# Side-chain changes in a nanobody designed against a carboxymuconolactone decarboxylase-like protein

The target was a bacterial carboxymuconolactone decarboxylase-like domain-containing protein.

Target sequence: MPRQTAPRALTSVAPKLVELTDDVLFGDVWERTELSPRDRSLVTVTALAALYRTEQLGFHLELALANGLTKEELGEALTHLAFYAGWPSAMTAVAQLKSIAEEPEGPNS

Starting nanobody, numbered sequentially along the chain: QLQLVESGGGLVQAGGSMRLSCAASRNANLNAMGWHRQAPGKQRELVAKIIFGVIIYADSVKGRFTISRDNTKNTVYLQMNSLKVEDTAVYYCAARSPFVSKYYWGQGTQVTVSS

Modelled complex:
Amino acid sequence: MPRQTAPRALTSVAPKLVELTDDVLFGDVWERTELSPRDRSLVTVTALAALYRTEQLGFHLELALANGLTKEELGEALTHLAFYAGWPSAMTAVAQLKSIAEEPEGPNS
Amino acid sequence: QLQLVESGGGLVQAGGSMRLSCAASRNANLNAMGWHRQAPGKQRELVAKIIFGVIIYADSVKGRFTISRDNTKNTVYLQMNSLKVEDTAVYYCAARSPFVSKYYWGQGTQVTVSS
């Protein structure tokens, strides 16, 4: 049961959104067994890539790997996505996958 | 800017135990935290991480190392048991928030396992 997943700082502006993120999105929907965590990660990564939500995509690519998707499967999914959601979105997502799946270089920010 | 502060490294004999700690310098929502290590002359490798409650270990440390997290302190721990000389490395804490693309890295702490 993931608690306090949403950014606590947003509570002052949108407390209900924070509550729904914690209790419903991650505390209920992600835990429903009709789809595995692996399949939910694939859906989530695909949607974020297609909508060009690059700030959230990296984390969900990492979670997808943790939930059992391979670098190869994610690469194939993003290749497939290029034909439906657009080449620039797919290439941006592939670049993020590369960064996440290969060992980070260290404190180079 | 957020900083990660490692502690707990040092010298230990083979077969011994050591616990590393990593704390975030401010209250940040870091939903992925973990440990990487780099031995002399080798590439840095993942040791262990926690992401949304899923725990991942490198094969070389399974059964010997345990990662845990205290969310109230934004702190992740690495309990290292049955240490081997090949565990000698600089251990780096790493963390990520779902709301930025940037990884945060600590400065590293040396762990030296003597035979």
């Amino acid at each position: 049961m993931p608690r306090q997943t949403a950014p606590r700082a947003l509570t002052s502006v949108a407390p209900k959104l924070v509550e729904l993120t914690d209790d419903v999105l991650f505390g209920d929907v992600w835990e429903r067994t009709e789809l595995s965590p692996r399949d939910r990660s694939l859906v989530t990564v695909t949607a974020l890539a297609a909508l060009y939500r690059t700030e959230q995509l990296g984390f969900h690519l990492e979670l997808a790997l943790a939930n059992g998707l391979t670098k190869e499967e994610l690469g194939e999914a993003l290749t497939h996505l290029a034909f439906y959601a657009g080449w620039p979105s797919a290439m941006t997502a592939v670049a993020q996958l590369k960064s996440i799946a290969e060992e980070p270089e260290g404190p180079n920010s | 800017q957020l900083q990660l502060v490692e502690s707990g490294g040092g010298l230990v004999q083979a077969g011994g135990s050591m616990r590393l700690s990593c704390a975030a310098s401010r209250n940040a929502n870091l939903n992925a935290m973990g440990w990487h290590r780099q031995a002399p002359g080798k590439q840095r490798e993942l040791v262990a991480k926690i992401i949304f409650g899923v725990i991942i270990y490198a094969d070389s440390v399974k059964g010997r190392f345990t990662i845990s997290r205290d969310n109230t302190k934004n702190t992740v721990y690495l309990q290292m048991n049955s240490l081997k000389v090949e565990d000698t490395a600089v251990y780096y804490c790493a963390a990520r928030s779902p709301f930025v693309s940037k990884y945060y890295w600590g400065q590293g702490t040396q762990v030296t396992v003597s035979s």

All structures and outcomes described here were computed, and none has been tested experimentally.

## 1. F52L/K102Q

Predicted affinity following F52L/K102Q was essentially unchanged, and the starting design remained the current lead. In CDR2, Phe52 had rested against the target's Thr5, Phe26, Phe59 and Leu63. Leucine kept the hydrophobic partners and exchanged Thr5 for Met1, suggesting that this patch did not require an aromatic ring. At CDR3 position 102, neither lysine nor glutamine engaged the target consistently.

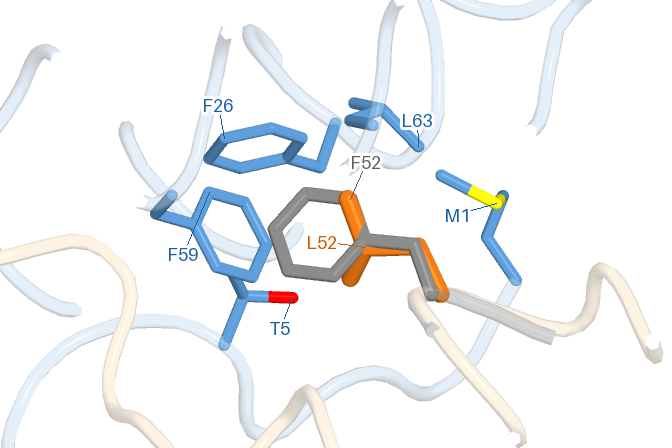
F52L, with the old side chain in gray, the new one in orange, and target residues Met1, Thr5, Phe26, Phe59 and Leu63 in blue. These views use one predicted model apiece and draw its polar contacts as dashes; the text counts only contacts that most of the models share.

## 2. A28P

A28P left the modelled interaction undisturbed and was not kept. Neither alanine nor proline made lasting contact with the target from this CDR1 position, and the backbone restriction that proline imposes brought no evident benefit.

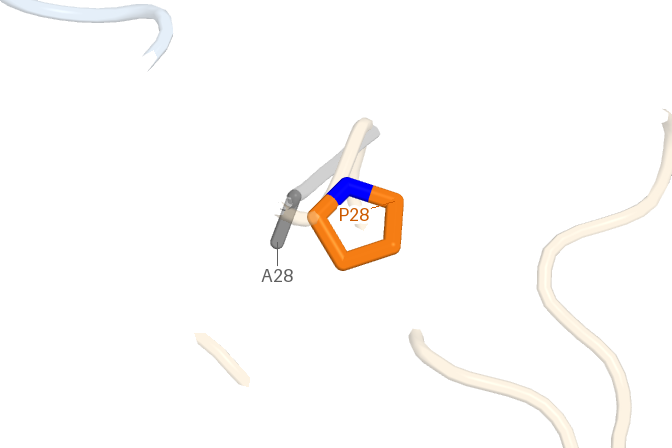
A28P, with the old binder superimposed on the new pose and no target residue near enough to draw.

## 3. K102Y

The predicted interface after K102Y was plausibly as stable as before, so Lys102 stayed. Like lysine, tyrosine found no steady partner on the target, which left its ring unused. Elsewhere, the binder's Asn29 lost a hydrogen bond to the backbone of target Gln4 at no apparent cost.

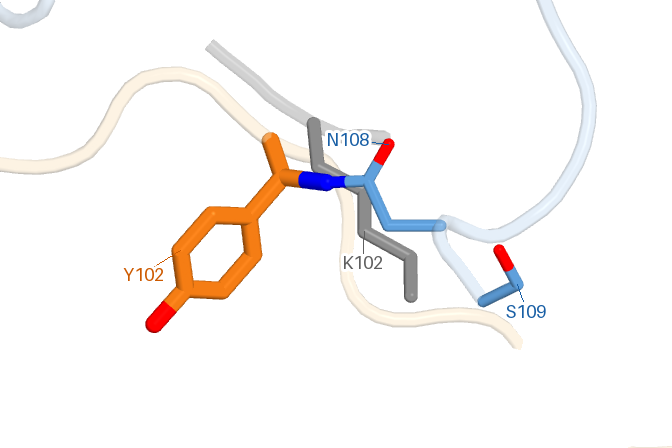
K102Y, shown with target residues Asn108 and Ser109.

## 4. N31W

Computed affinity following N31W turned out about the same, and the change was dropped. Asn31 in CDR1 had touched the target's Thr5 and Phe59, and tryptophan also reached Phe26. The binder's framework Arg44 gained contact with target Gly106, while its Phe52 lost contact with Thr5. These gains and losses may have balanced out.

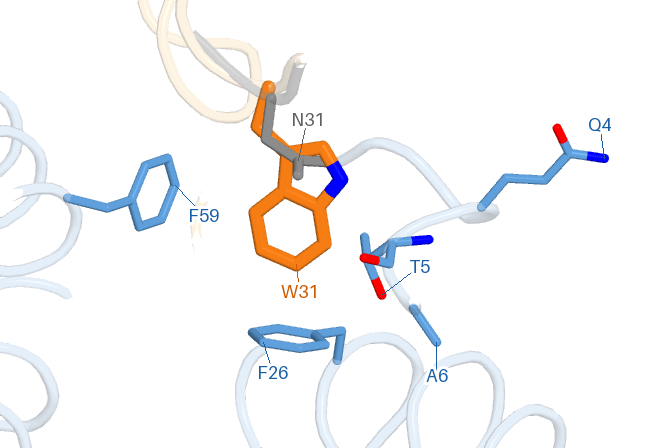
N31W among target residues Gln4, Thr5, Ala6, Phe26 and Phe59.

## 5. F52K

Due to F52K, the predicted interaction was severely undermined, and Phe52 was retained. The variant could not be placed reliably on the target, so its contacts were unknown. The likely difficulty was that a charged amine had replaced a ring lying against the target's Phe26, Phe59 and Leu63, whose nonpolar side chains cannot compensate a charge for the water it sheds.

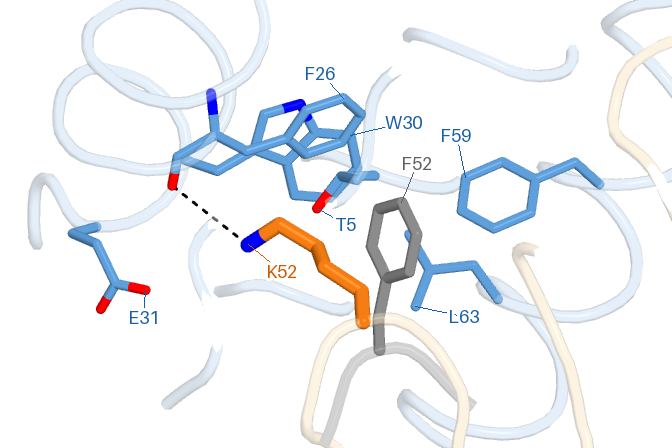
F52K with target residues Thr5, Phe26, Trp30, Glu31, Phe59 and Leu63.

## 6. N31R

The modelled interface after N31R was plausibly more stable, and this variant became the current lead. Arginine preserved the contacts with target Thr5 and Phe59, added a hydrogen bond to Thr5 and lay against target Arg3. Its reach and hydrogen-bonding capacity apparently suited the target's N-terminal loop well enough to outweigh both the nearby like charge and the loss of the bond between binder Asn29 and the backbone of target Gln4.

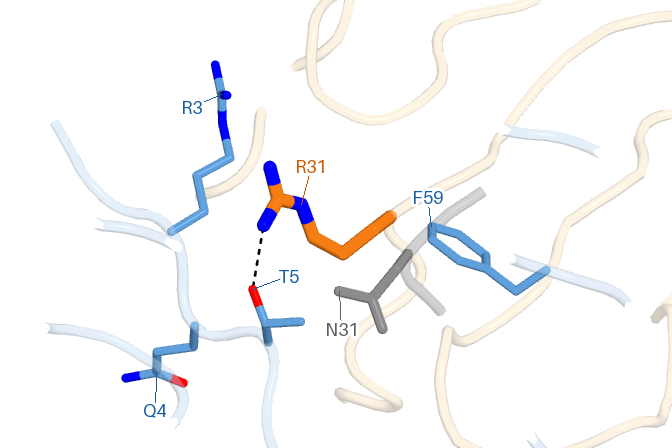
N31R beside target residues Arg3, Gln4, Thr5 and Phe59.

## 7. N29V

Predicted affinity following N29V was about level with that of the current lead, which was kept. Asn29 in CDR1 had touched target Thr5 and hydrogen-bonded to the backbone of Ala6. Valine gave up that bond but lay against the target's Gln4, Thr5 and Arg8. Farther away, binder Lys49 gained packing against target Glu62, and binder Tyr103 parted from target Pro104. The asparagine's hydrogen bond thus seemed replaceable.

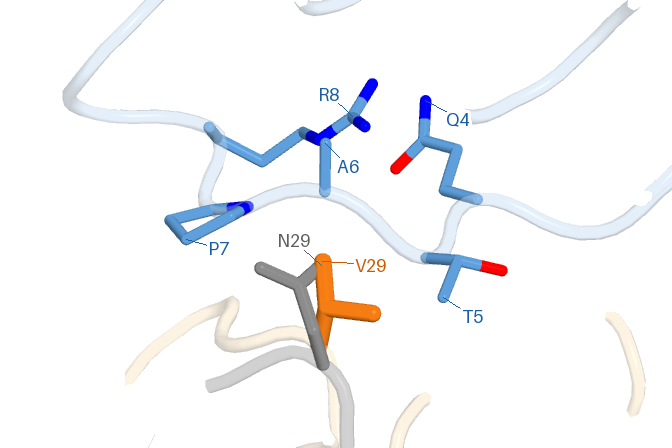
N29V alongside the target segment from Gln4 to Arg8.

## 8. F99W

With F99W, the computed interaction was reinforced, and the change joined N31R in the current lead. Phe99 in CDR3 had contacted the target's Thr5, Ala6 and Pro7. Tryptophan held on to these and extended to the helical residues Thr21 and Phe26. It also hydrogen-bonded to the backbone of target Thr5 and, through its own backbone, to target Gln56. The indole probably helped by offering a larger nonpolar surface and an NH donor, which the phenyl ring lacks.

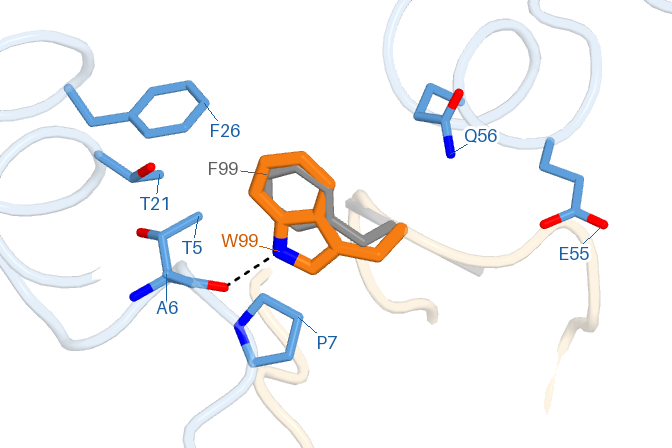
F99W with target residues Thr5, Ala6, Pro7, Thr21, Phe26, Glu55 and Gln56.

## 9. I51N/F52R

The predicted interface after I51N/F52R was plausibly far less stable, and neither change was kept. No dependable binding arrangement emerged. Ile51 had sat against the target's Phe59, Glu62 and Leu63, so the pair put a polar and a charged side chain where CDR2 had covered a largely hydrophobic surface. The result resembled that of F52K, although the two changes' effects could not be separated.

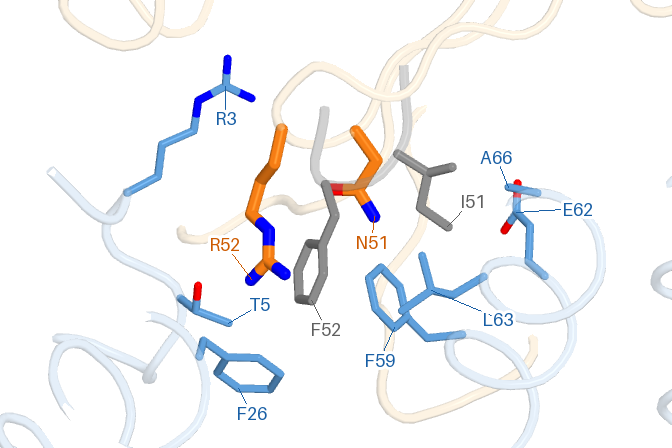
I51N/F52R superimposed on the earlier design's pose, with target residues including Phe26, Phe59, Glu62 and Leu63.

## 10. V100E

Modelled affinity following V100E turned out much the same, so Val100 remained. Both valine and glutamate only grazed target Glu55 from CDR3, perhaps too loosely for the like charges to matter. The backbone hydrogen bond from binder Trp99 to target Gln56 disappeared without a clear penalty.

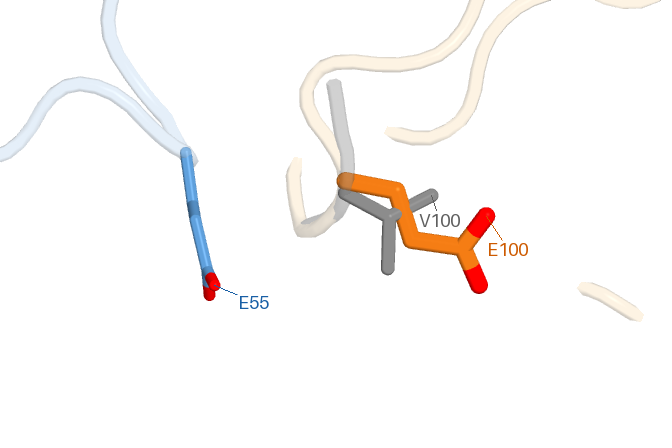
V100E near target residue Glu55.

## 11. R96P

Due to R96P, the predicted interaction was undermined, and the change was discarded. Arg96 in CDR3 had formed a salt bridge with target Glu62, hydrogen-bonded to the backbone of Gly58 and lain against Gly58 and Phe59. Proline touched Phe59 and Glu62 but could supply neither polar interaction, which probably explained much of the decline. In CDR1, Asn29 also lost hold of target Thr5 and Ala6, and Arg31 left Phe59. A new contact between binder Ser101 and target Glu55 did not make up the difference.

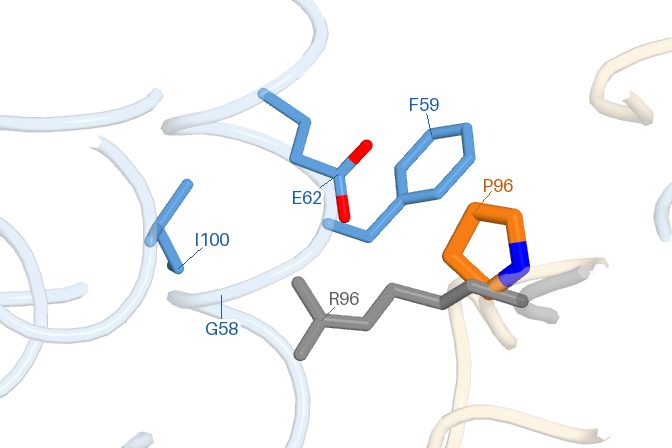
R96P with target residues Gly58, Phe59, Glu62 and Ile100.

## 12. W99G

The computed interface after W99G was plausibly much less stable, and Trp99 was retained. The glycine variant had no well-defined position on the target. Removing the indole presumably emptied the space between the target's N-terminal loop and its Thr21 and Phe26, and glycine may also have loosened CDR3. Across glycine, phenylalanine and tryptophan, the predictions favored the larger side chain.

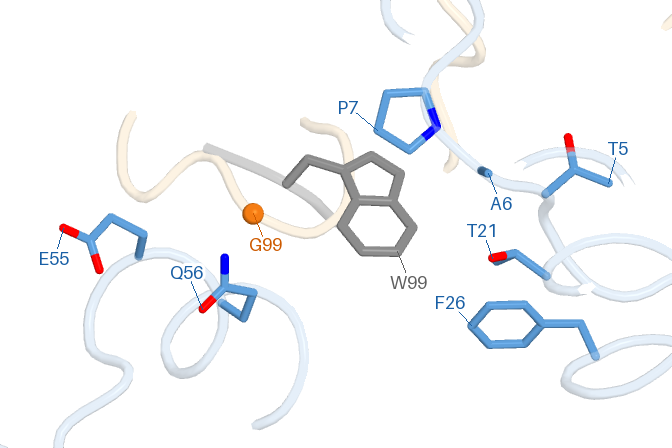
W99G with target residues including Thr5, Pro7, Thr21 and Phe26.

## 13. N29G/F52M

Predicted affinity following N29G/F52M turned out higher, and both changes entered the current lead. Methionine, flexible and nonpolar, stayed against the target's Phe26, Phe59 and Leu63 while releasing Thr5. Gly29 lost the asparagine's bond to the backbone of target Ala6 and merely brushed that loop.

The new contacts arose elsewhere: the binder's Asn27 met target Arg8, its framework Asn71 hydrogen-bonded to target Arg3, and its Ser101 touched target Glu55. The pair may have let the binder settle differently, but neither change was tested alone, so neither could be credited individually.

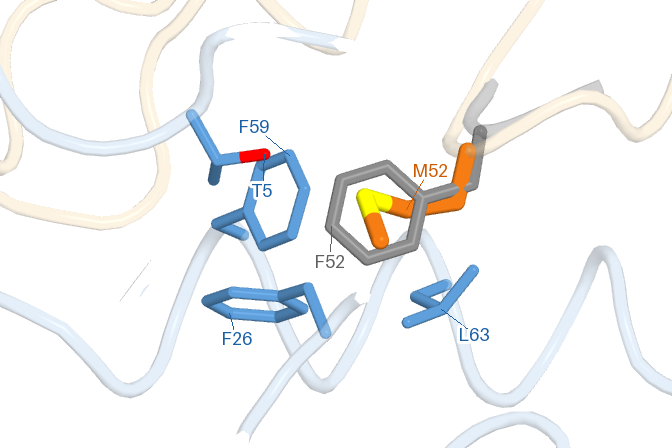
F52M with target residues Thr5, Phe26, Phe59 and Leu63.

## 14. I51M

I51M weakened the modelled interaction and was not carried forward. Methionine kept isoleucine's contacts with the target's Phe59, Glu62 and Leu63 and added Ala66, while binder Ser101 gained hydrogen bonds to target Glu55. The contacts therefore did not explain the decline. The more rigid, branched isoleucine may simply have fitted the helix better.

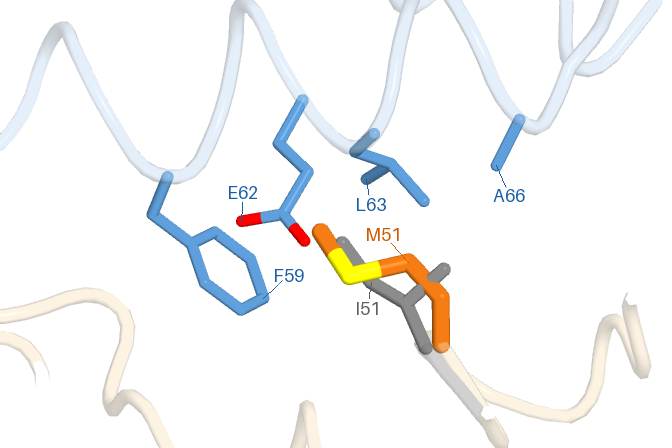
I51M beside target residues Phe59, Glu62, Leu63 and Ala66.

## 15. R96Y

The predicted interface after R96Y was plausibly far less stable, so Arg96 stayed. No trustworthy pose was obtained. Tyrosine cannot form a salt bridge with target Glu62, and its rigid ring may have been hard to accommodate beside the target's Gly58 and Phe59. Together with R96P, this pointed to a need for arginine's charge and reach.

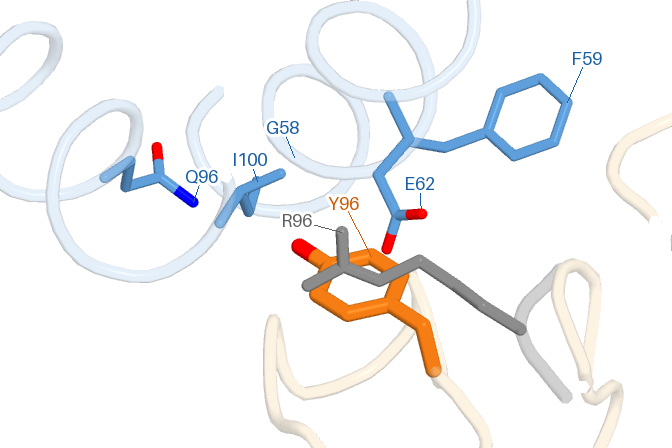
R96Y with target residues Gly58, Phe59, Glu62, Gln96 and Ile100.

## 16. A28I/R31W

Computed affinity following A28I/R31W turned out lower, and the current lead stood. Position 28 remained peripheral, skimming target Gln4 instead of Pro7. Trp31 touched target Thr5 and hydrogen-bonded to its backbone, but lacked arginine's contacts with Arg3 and Phe59. Binder Asn71 also lost Arg3, while binder Asn27 rearranged to bond with the backbone of target Gln4 and Ala6. Losing arginine was the likelier cause, since tryptophan had earlier only matched asparagine here, but A28I could have contributed.

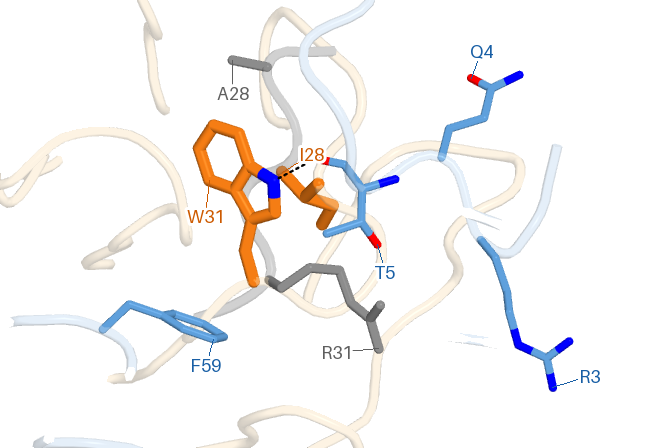
A28I/R31W with target residues Arg3, Gln4, Thr5 and Phe59.

## The final design and the target's preferences

The best design was that of trial 13, carrying N29G/N31R/F52M/F99W. It was predicted to bind far better than the starting nanobody, and its interface was modelled with confidence.

Final sequence: QLQLVESGGGLVQAGGSMRLSCAASRNAGLRAMGWHRQAPGKQRELVAKIIMGVIIYADSVKGRFTISRDNTKNTVYLQMNSLKVEDTAVYYCAARSPWVSKYYWGQGTQVTVSS

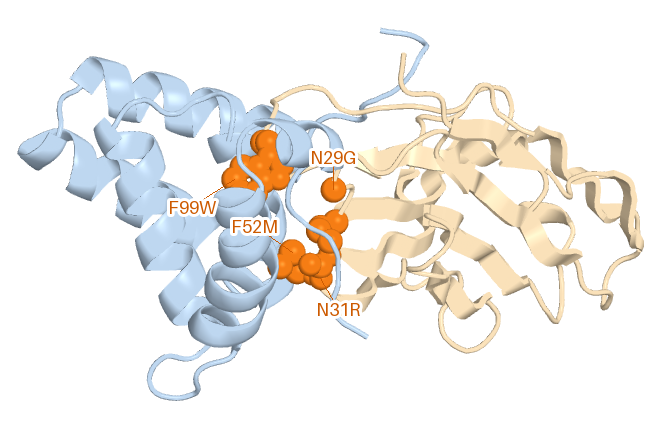
The final complex, with the target in pale blue, the binder in pale orange and the side chains that differ from the start as orange spheres.

The predictions favored a binder that covered the target's hydrophobic Phe26, Phe59 and Leu63, paired with its Glu62 and held its N-terminal loop. On the hydrophobic patch, this meant nonpolar CDR2 residues: isoleucine in preference to methionine at position 51, and methionine, phenylalanine or leucine at 52. Target Glu62 was best served by arginine at binder position 96, alongside the binder's Lys49 and Tyr103, which were never varied. The N-terminal loop favored arginine at binder position 31 and tryptophan at 99, both combining broad contact with a hydrogen bond to target Thr5.

Binder position 29 tolerated the loss of its amide, while the substitutions tried at the peripheral positions 28, 100 and 102 brought no gain. The predictions argued most strongly against placing a positive charge at 52, replacing Arg96 or stripping the aromatic side chain from 99. Added contact alone did not ensure a better predicted interface, as N31W and I51M showed.